# Designing a minibinder against a thioesterase domain-containing protein from Pseudomonadota

The target is a thioesterase domain-containing protein from Pseudomonadota, and the binder is a 70-residue minibinder.

Target sequence: MPDEAAPAAPPGFVYVARAPFVNHVGPLFQAEHDAPGSMTLGIRVDTIHTNTMGFMHGGMIATVCDSAMARAAVFLLQRRTVTLRMALEYFDPVKKGDWLTARGRLVDQDGEVAHTECLVKVGDTLCARGTGVFRLLRKV

Starting binder sequence: SKDEKKLEELIKEAEEIIKKYKLSKEDKESLIYNAMLAKEQLKNDPKAGLERFQRYVNELIEKAKKKAKQ

Every structure and binding effect below is a computed estimate, not a measurement, and would need to be confirmed at the bench.

## 1. Y33L, L37I

Variant Y33L, L37I on the binder; predicted affinity decreased relative to the starting design, which stays the working design. In that design, Tyr33 on helix 2 hydrogen-bonds to the target's Gln30 and to the backbone of its Ala31, and lies against target Asp34, Met39 and Phe75. Leu37, one turn along, rests on target Val14. With both substitutions in, the model no longer places either residue reliably. A likely factor is that leucine has no hydroxyl to replace tyrosine's hydrogen bonds, though the two changes can't be separated here.

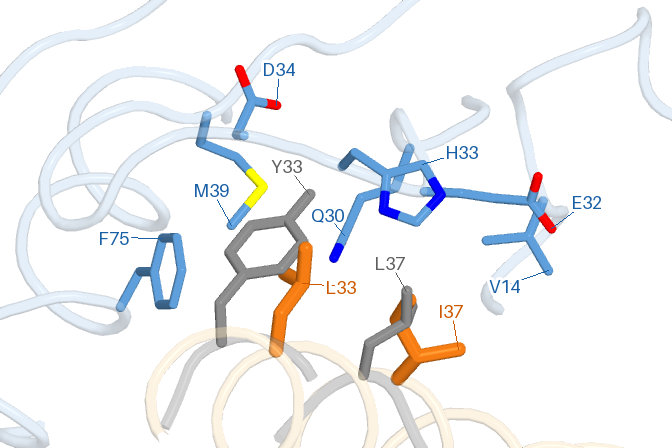
Y33L and L37I, with the old side chains in gray, the new ones in orange and target residues, including Gln30, Asp34, Met39 and Phe75, in blue. In every panel, a dashed line is a polar contact in that particular model; the text goes by what most predictions agree on, which may be fewer bonds.

## 2. I18V, N34Q

Swapping in I18V and N34Q is predicted to leave the binder a stronger binder of the target, so both are carried forward. Residue 18, on helix 1, has no steady contact with the target before or after. Position 34, on helix 2, is where the contacts change: Asn34 only grazes target Glu32, while Gln34 hydrogen-bonds to that residue's backbone and to target His33. Binder Asn44 also picks up a hydrogen bond to the backbone of target Ala17. The extra length of glutamine probably helps it reach the loop.

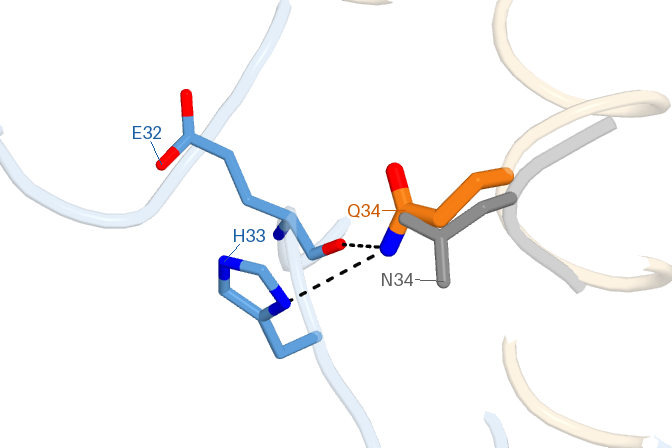
N34Q beside target residues Glu32 and His33.

## 3. E40V, Q41V, D45Y

Binding-wise, the E40V, Q41V, D45Y variant is predicted to be impaired, and the working design stands. Glu40 on helix 2 forms a salt bridge with target Arg71 and packs against target Val16 and Phe75; Val40 keeps only the Val16 contact. Residue 41 touches target Val14, Tyr15 and Val16 lightly either way. Tyr45, in the loop after helix 2, gains contact with target Ala6 and Tyr15, and binder Arg52 now reaches Val14, but Asn44 loses its hydrogen bond to Ala17. The new contacts apparently don't make up for the losses, the charge pairing with Arg71 among them.

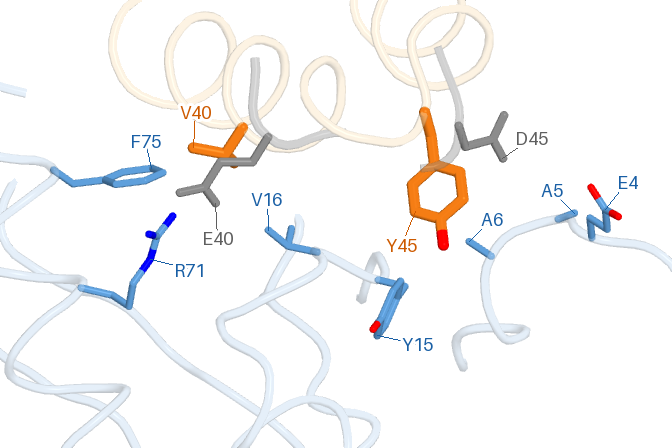
E40V and D45Y, with target residues including Ala6, Tyr15, Val16, Arg71 and Phe75.

## 4. E29Q, S30V, P46A

The interaction made by the E29Q, S30V, P46A variant is predicted to gain strength over the working design, and all three substitutions are kept. Glu29, at the start of helix 2, sits on target Pro36; Gln29 covers both Pro36 and Leu76. An uncharged side chain may suit this fairly nonpolar patch better. Residues 30 and 46 have no steady target contact in either version, while binder Met36 gains contact with target Val74. The result belongs to the set, not to E29Q alone.

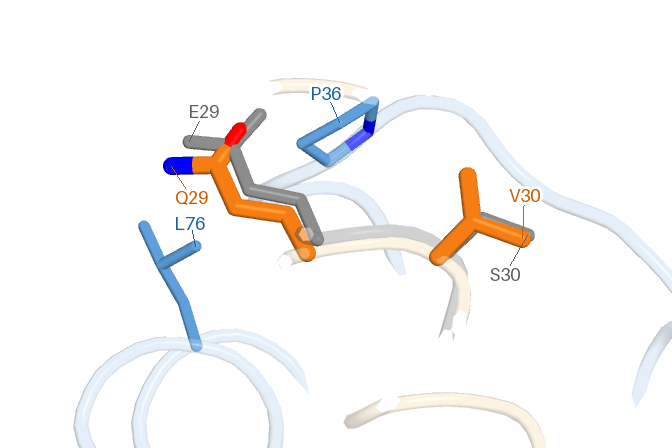
E29Q and S30V near target residues Pro36 and Leu76.

## 5. Q29S, E40M

Q29S, E40M — predicted call: worse. The working design keeps Gln29 and Glu40. Ser29 still meets target Pro36 but loses Leu76, as might be expected of a much smaller side chain. Met40 packs on target Val16, Arg71 and Phe75, yet it can't form the salt bridge that Glu40 makes with Arg71. Two neighboring contacts also go: Ile32 with target Gln78, and Met36 with target Val74.

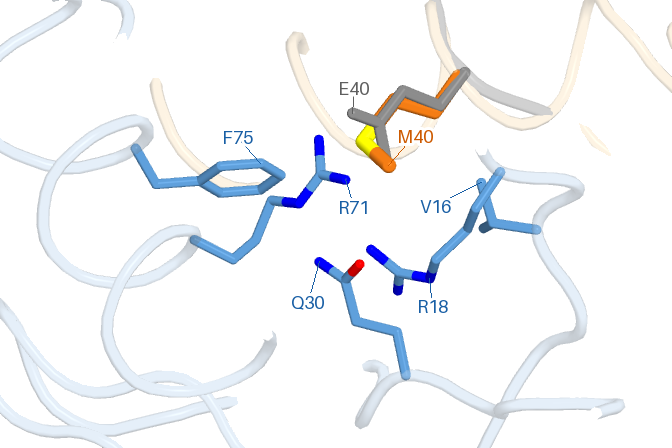
E40M among target residues Val16, Arg18, Gln30, Arg71 and Phe75.

## 6. E9K, Q34D, N44H

Variant E9K, Q34D, N44H on the binder; predicted affinity decreased sharply relative to the working design, which is unchanged. Residue 9, on helix 1, has no steady target contact to lose. Gln34 hydrogen-bonds to the backbone of target Glu32, and Asn44, near the end of helix 2, packs on target Tyr15 and Ala17 and hydrogen-bonds to Ala17's backbone. None of the three new residues is placed reliably. One plausible problem is that Asp34 brings a negative charge close to Glu32, but N44H could matter just as much.

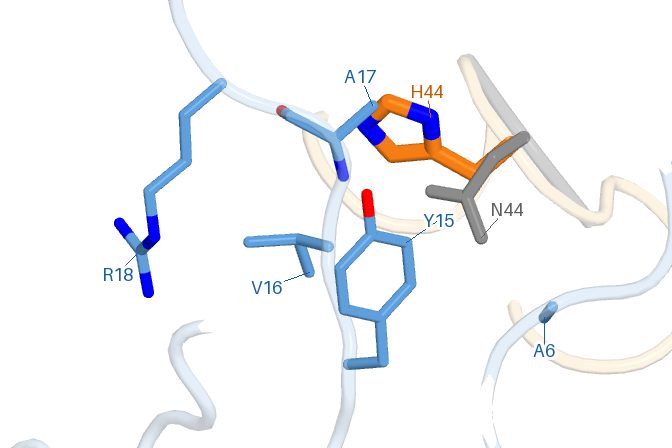
N44H, laid onto the earlier design's pose, near target residues Tyr15, Val16 and Ala17.

## 7. L37F, Q41S, D45V

Swapping in L37F, Q41S and D45V is predicted to leave the binder a much weaker binder of the target, so none is adopted. Leu37 packs on target Val14 and Gln30, and Gln41, the next turn along the helix, also rests on Val14. Asp45 has no steady contact. The model gives no dependable position for the replacements. Phenylalanine may simply be too bulky for leucine's place, while serine offers less surface at 41; the trial doesn't say which change costs more.

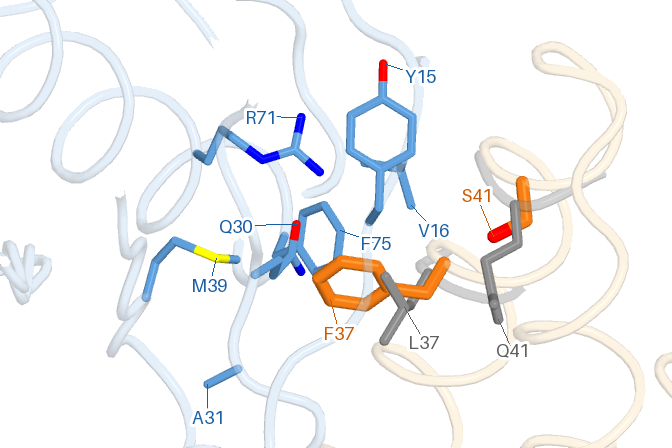
L37F and Q41S, laid onto the earlier design's pose, with target residues including Tyr15, Val16, Gln30 and Phe75.

## 8. Q34N, M36R

Binding-wise, the Q34N, M36R variant is predicted to be severely impaired, and the working design holds. Q34N restores the starting residue, giving up the longer side chain that hydrogen-bonds to the backbone of target Glu32. Met36 packs on target Val74 and Phe75, and M36R puts a positive charge at that nonpolar spot, a probable source of trouble. The variant's interface isn't modelled reliably, so its new contacts can't be read.

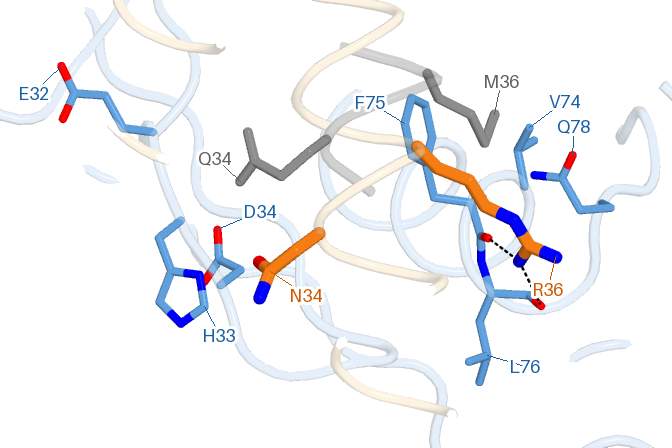
M36R and Q34N, with target residues including Glu32, His33, Val74 and Phe75.

## 9. L37R, R52Y

The interaction made by the L37R, R52Y variant is predicted to lose a great deal of strength against the working design, which is retained. Leu37 packs on target Val14 and Gln30. Arg52, on helix 3, has only light contact with target Val14 and Glu32. Neither new side chain settles into a trustworthy position. Arginine's charge is likely a poor replacement for leucine beside Val14, and R52Y also removes a positive charge near Glu32.

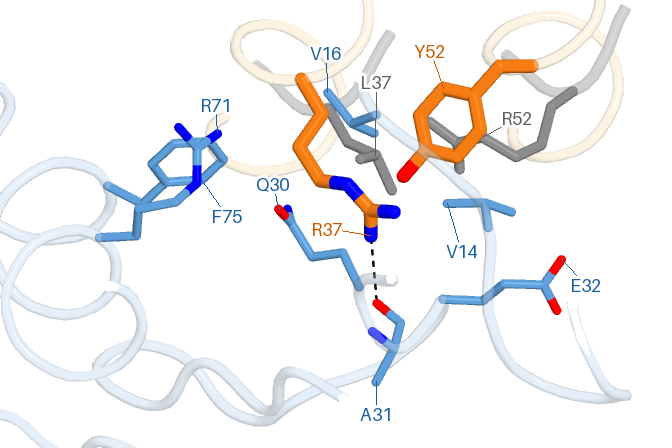
L37R and R52Y, with target residues including Val14, Gln30, Glu32 and Phe75.

## 10. D3Y, I32M

D3Y, I32M — predicted call: better. Both join the working design. Residue 3, near the start of helix 1, has no steady target contact as either aspartate or tyrosine. On helix 2, Met32 packs on target Gln78 just as Ile32 does, and Met36 loses its contact with target Val74. These contacts don't explain the gain, and the pair can't be split.

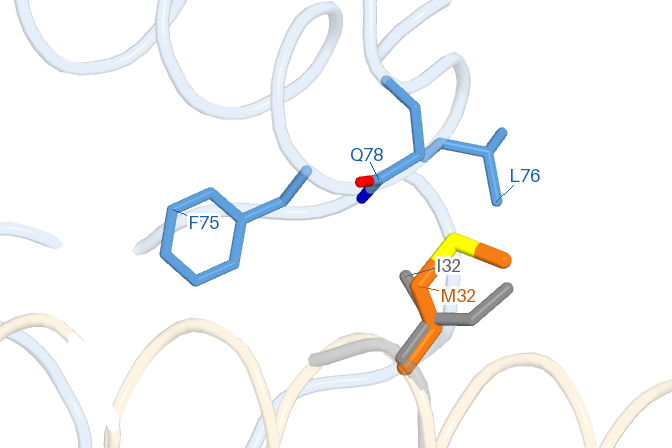
I32M near target residues Phe75, Leu76 and Gln78.

## 11. E9K, E59K, K69A

Variant E9K, E59K, K69A on the binder; predicted affinity matched to the working design, which stays as it is. Residue 9 is on helix 1, and residues 59 and 69 are on helix 3. None has a steady target contact before or after, which fits the flat result even though two of the changes reverse a charge. It also makes E9K an unlikely culprit in trial 6.

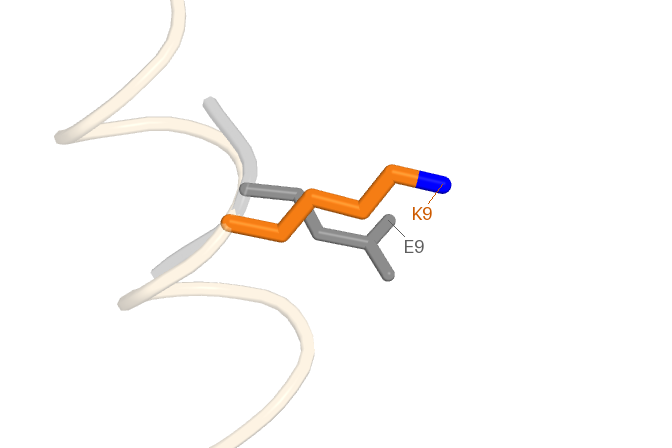
E9K on helix 1, with no target residue close enough to be drawn.

## 12. L37I, E40Q, Q41R

Swapping in L37I, E40Q and Q41R is predicted to leave the binder a far weaker binder of the target, and the working design is kept. Leu37 packs on target Val14, Gln30 and Glu32; Glu40 holds its salt bridge with target Arg71 and packs on Val16 and Phe75; Gln41 rests on Val14. The model can't place the replacements with confidence. Gln40 is close to glutamate in size but uncharged, so losing the ionic pairing is a reasonable suspect, with the other two changes still in play.

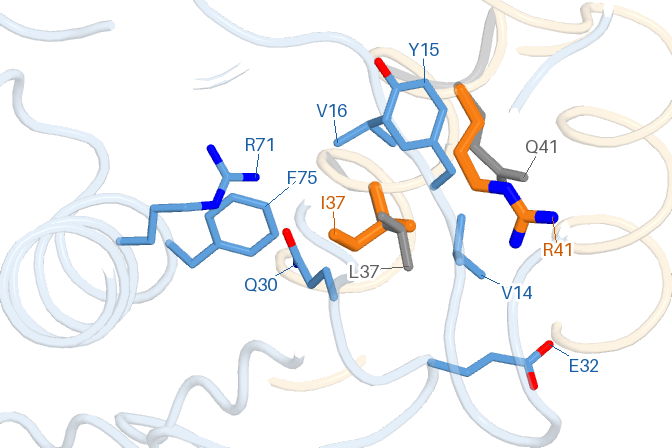
L37I and Q41R, laid onto the earlier design's pose, with target residues including Val14, Gln30, Glu32 and Arg71.

## 13. M36Q, E40I

Binding-wise, the M36Q, E40I variant is predicted to be severely impaired, so Met36 and Glu40 remain. This time the contacts can be read. Gln36 keeps target Phe75 and exchanges packing on target Gln78 for a hydrogen bond to it. Ile40 still packs on target Val16 and Phe75 but lacks the salt bridge with Arg71. Binder Gln29 also loses target Leu76. The missing charge at 40 probably contributes, since the packing there survives.

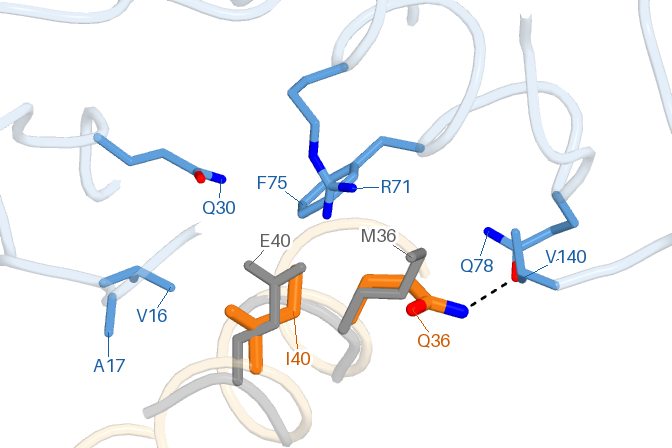
E40I and M36Q, with target residues including Val16, Arg71, Phe75 and Gln78.

## 14. Y33V, Q41L

The interaction made by the Y33V, Q41L variant is predicted to lose much of its strength against the working design, which carries on unchanged. Tyr33 still makes its hydrogen bonds to target Gln30 and the backbone of Ala31, and packs on Asp34, Met39 and Phe75. Gln41 packs on Val14. Neither new residue gets a reliable position. Valine is smaller than tyrosine and has no hydroxyl, which probably hurts, though Q41L may add to the damage.

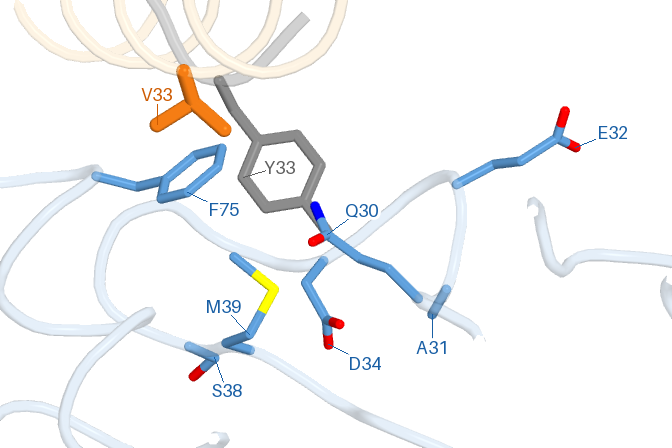
Y33V among target residues including Gln30, Ala31, Met39 and Phe75.

## 15. Q29F, Y33M

Q29F, Y33M — predicted call: much worse. Gln29 and Tyr33 stay in the working design. Gln29 covers target Pro36 and Leu76, and Tyr33 has the same contacts as in trial 14. Neither replacement is modelled dependably. Methionine is long and nonpolar, but it can't supply tyrosine's hydrogen bonds, which may be why it falls short. How much Q29F contributes is unknown.

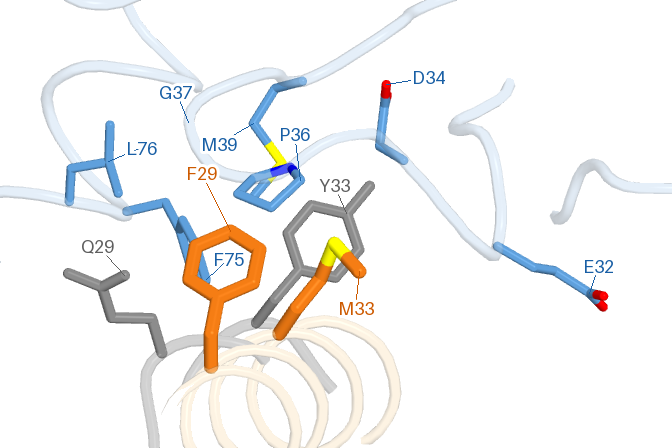
Y33M and Q29F, with target residues including Asp34, Pro36, Phe75 and Leu76.

## 16. V30I, G49A

Variant V30I, G49A on the binder; predicted affinity increased relative to the working design, and both substitutions are carried forward. Val30 on helix 2 packs on target Pro36, whereas Ile30 barely meets it. Residue 49, on helix 3, has no steady target contact either way. The interface therefore doesn't account for the gain. Alanine generally suits a helix better than glycine, so a steadier binder is one possibility.

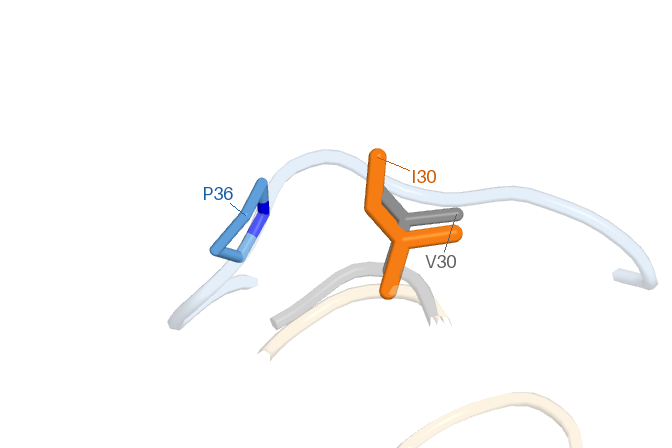
V30I beside target residue Pro36.

## What this target wants from a binder

The last working design is the overall best, predicted to bind far more strongly than the start. It carries D3Y, I18V, E29Q, S30I, I32M, N34Q, P46A and G49A.

Final binder sequence: SKYEKKLEELIKEAEEIVKKYKLSKEDKQILMYQAMLAKEQLKNDAKAALERFQRYVNELIEKAKKKAKQ

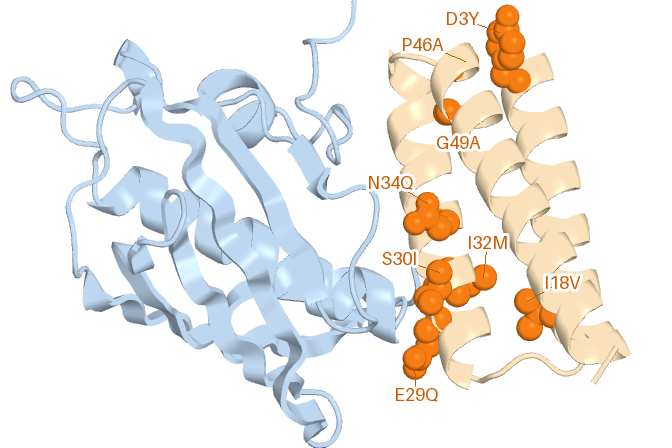
The whole final complex, with the target in pale blue, the binder in pale orange and the side chains that differ from the start as orange spheres.

The predictions favor a helix 2 that combines nonpolar packing with a few well-placed polar groups. Position 33 calls for an aromatic side chain with a hydroxyl: tyrosine meets Gln30, Ala31 and Phe75, and leucine, valine and methionine all came out worse, each alongside another change. Position 40 wants a negative charge for Arg71; valine, methionine, glutamine and isoleucine all did worse in company, even where packing survived.

Leucine is favored at 37, against Val14 and Gln30, over isoleucine, phenylalanine or arginine. Methionine is favored at 36, against Phe75, over arginine or glutamine. At 34, glutamine looks better than asparagine or aspartate for reaching the backbone of Glu32. Glutamine also looks best at 29, by Pro36 and Leu76, and at 41, by Val14. Asn44, bonded to the backbone of Ala17, and Arg52, near Glu32, are best left alone, on thinner evidence.

What to avoid is a charge among the nonpolar contacts at 36 and 37, or a nonpolar swap that gives up the polar partners of 33 and 40. Positions 9, 59 and 69, away from the target, look tolerant. Because every trial combined substitutions, these preferences are inferences, and single changes would test them best.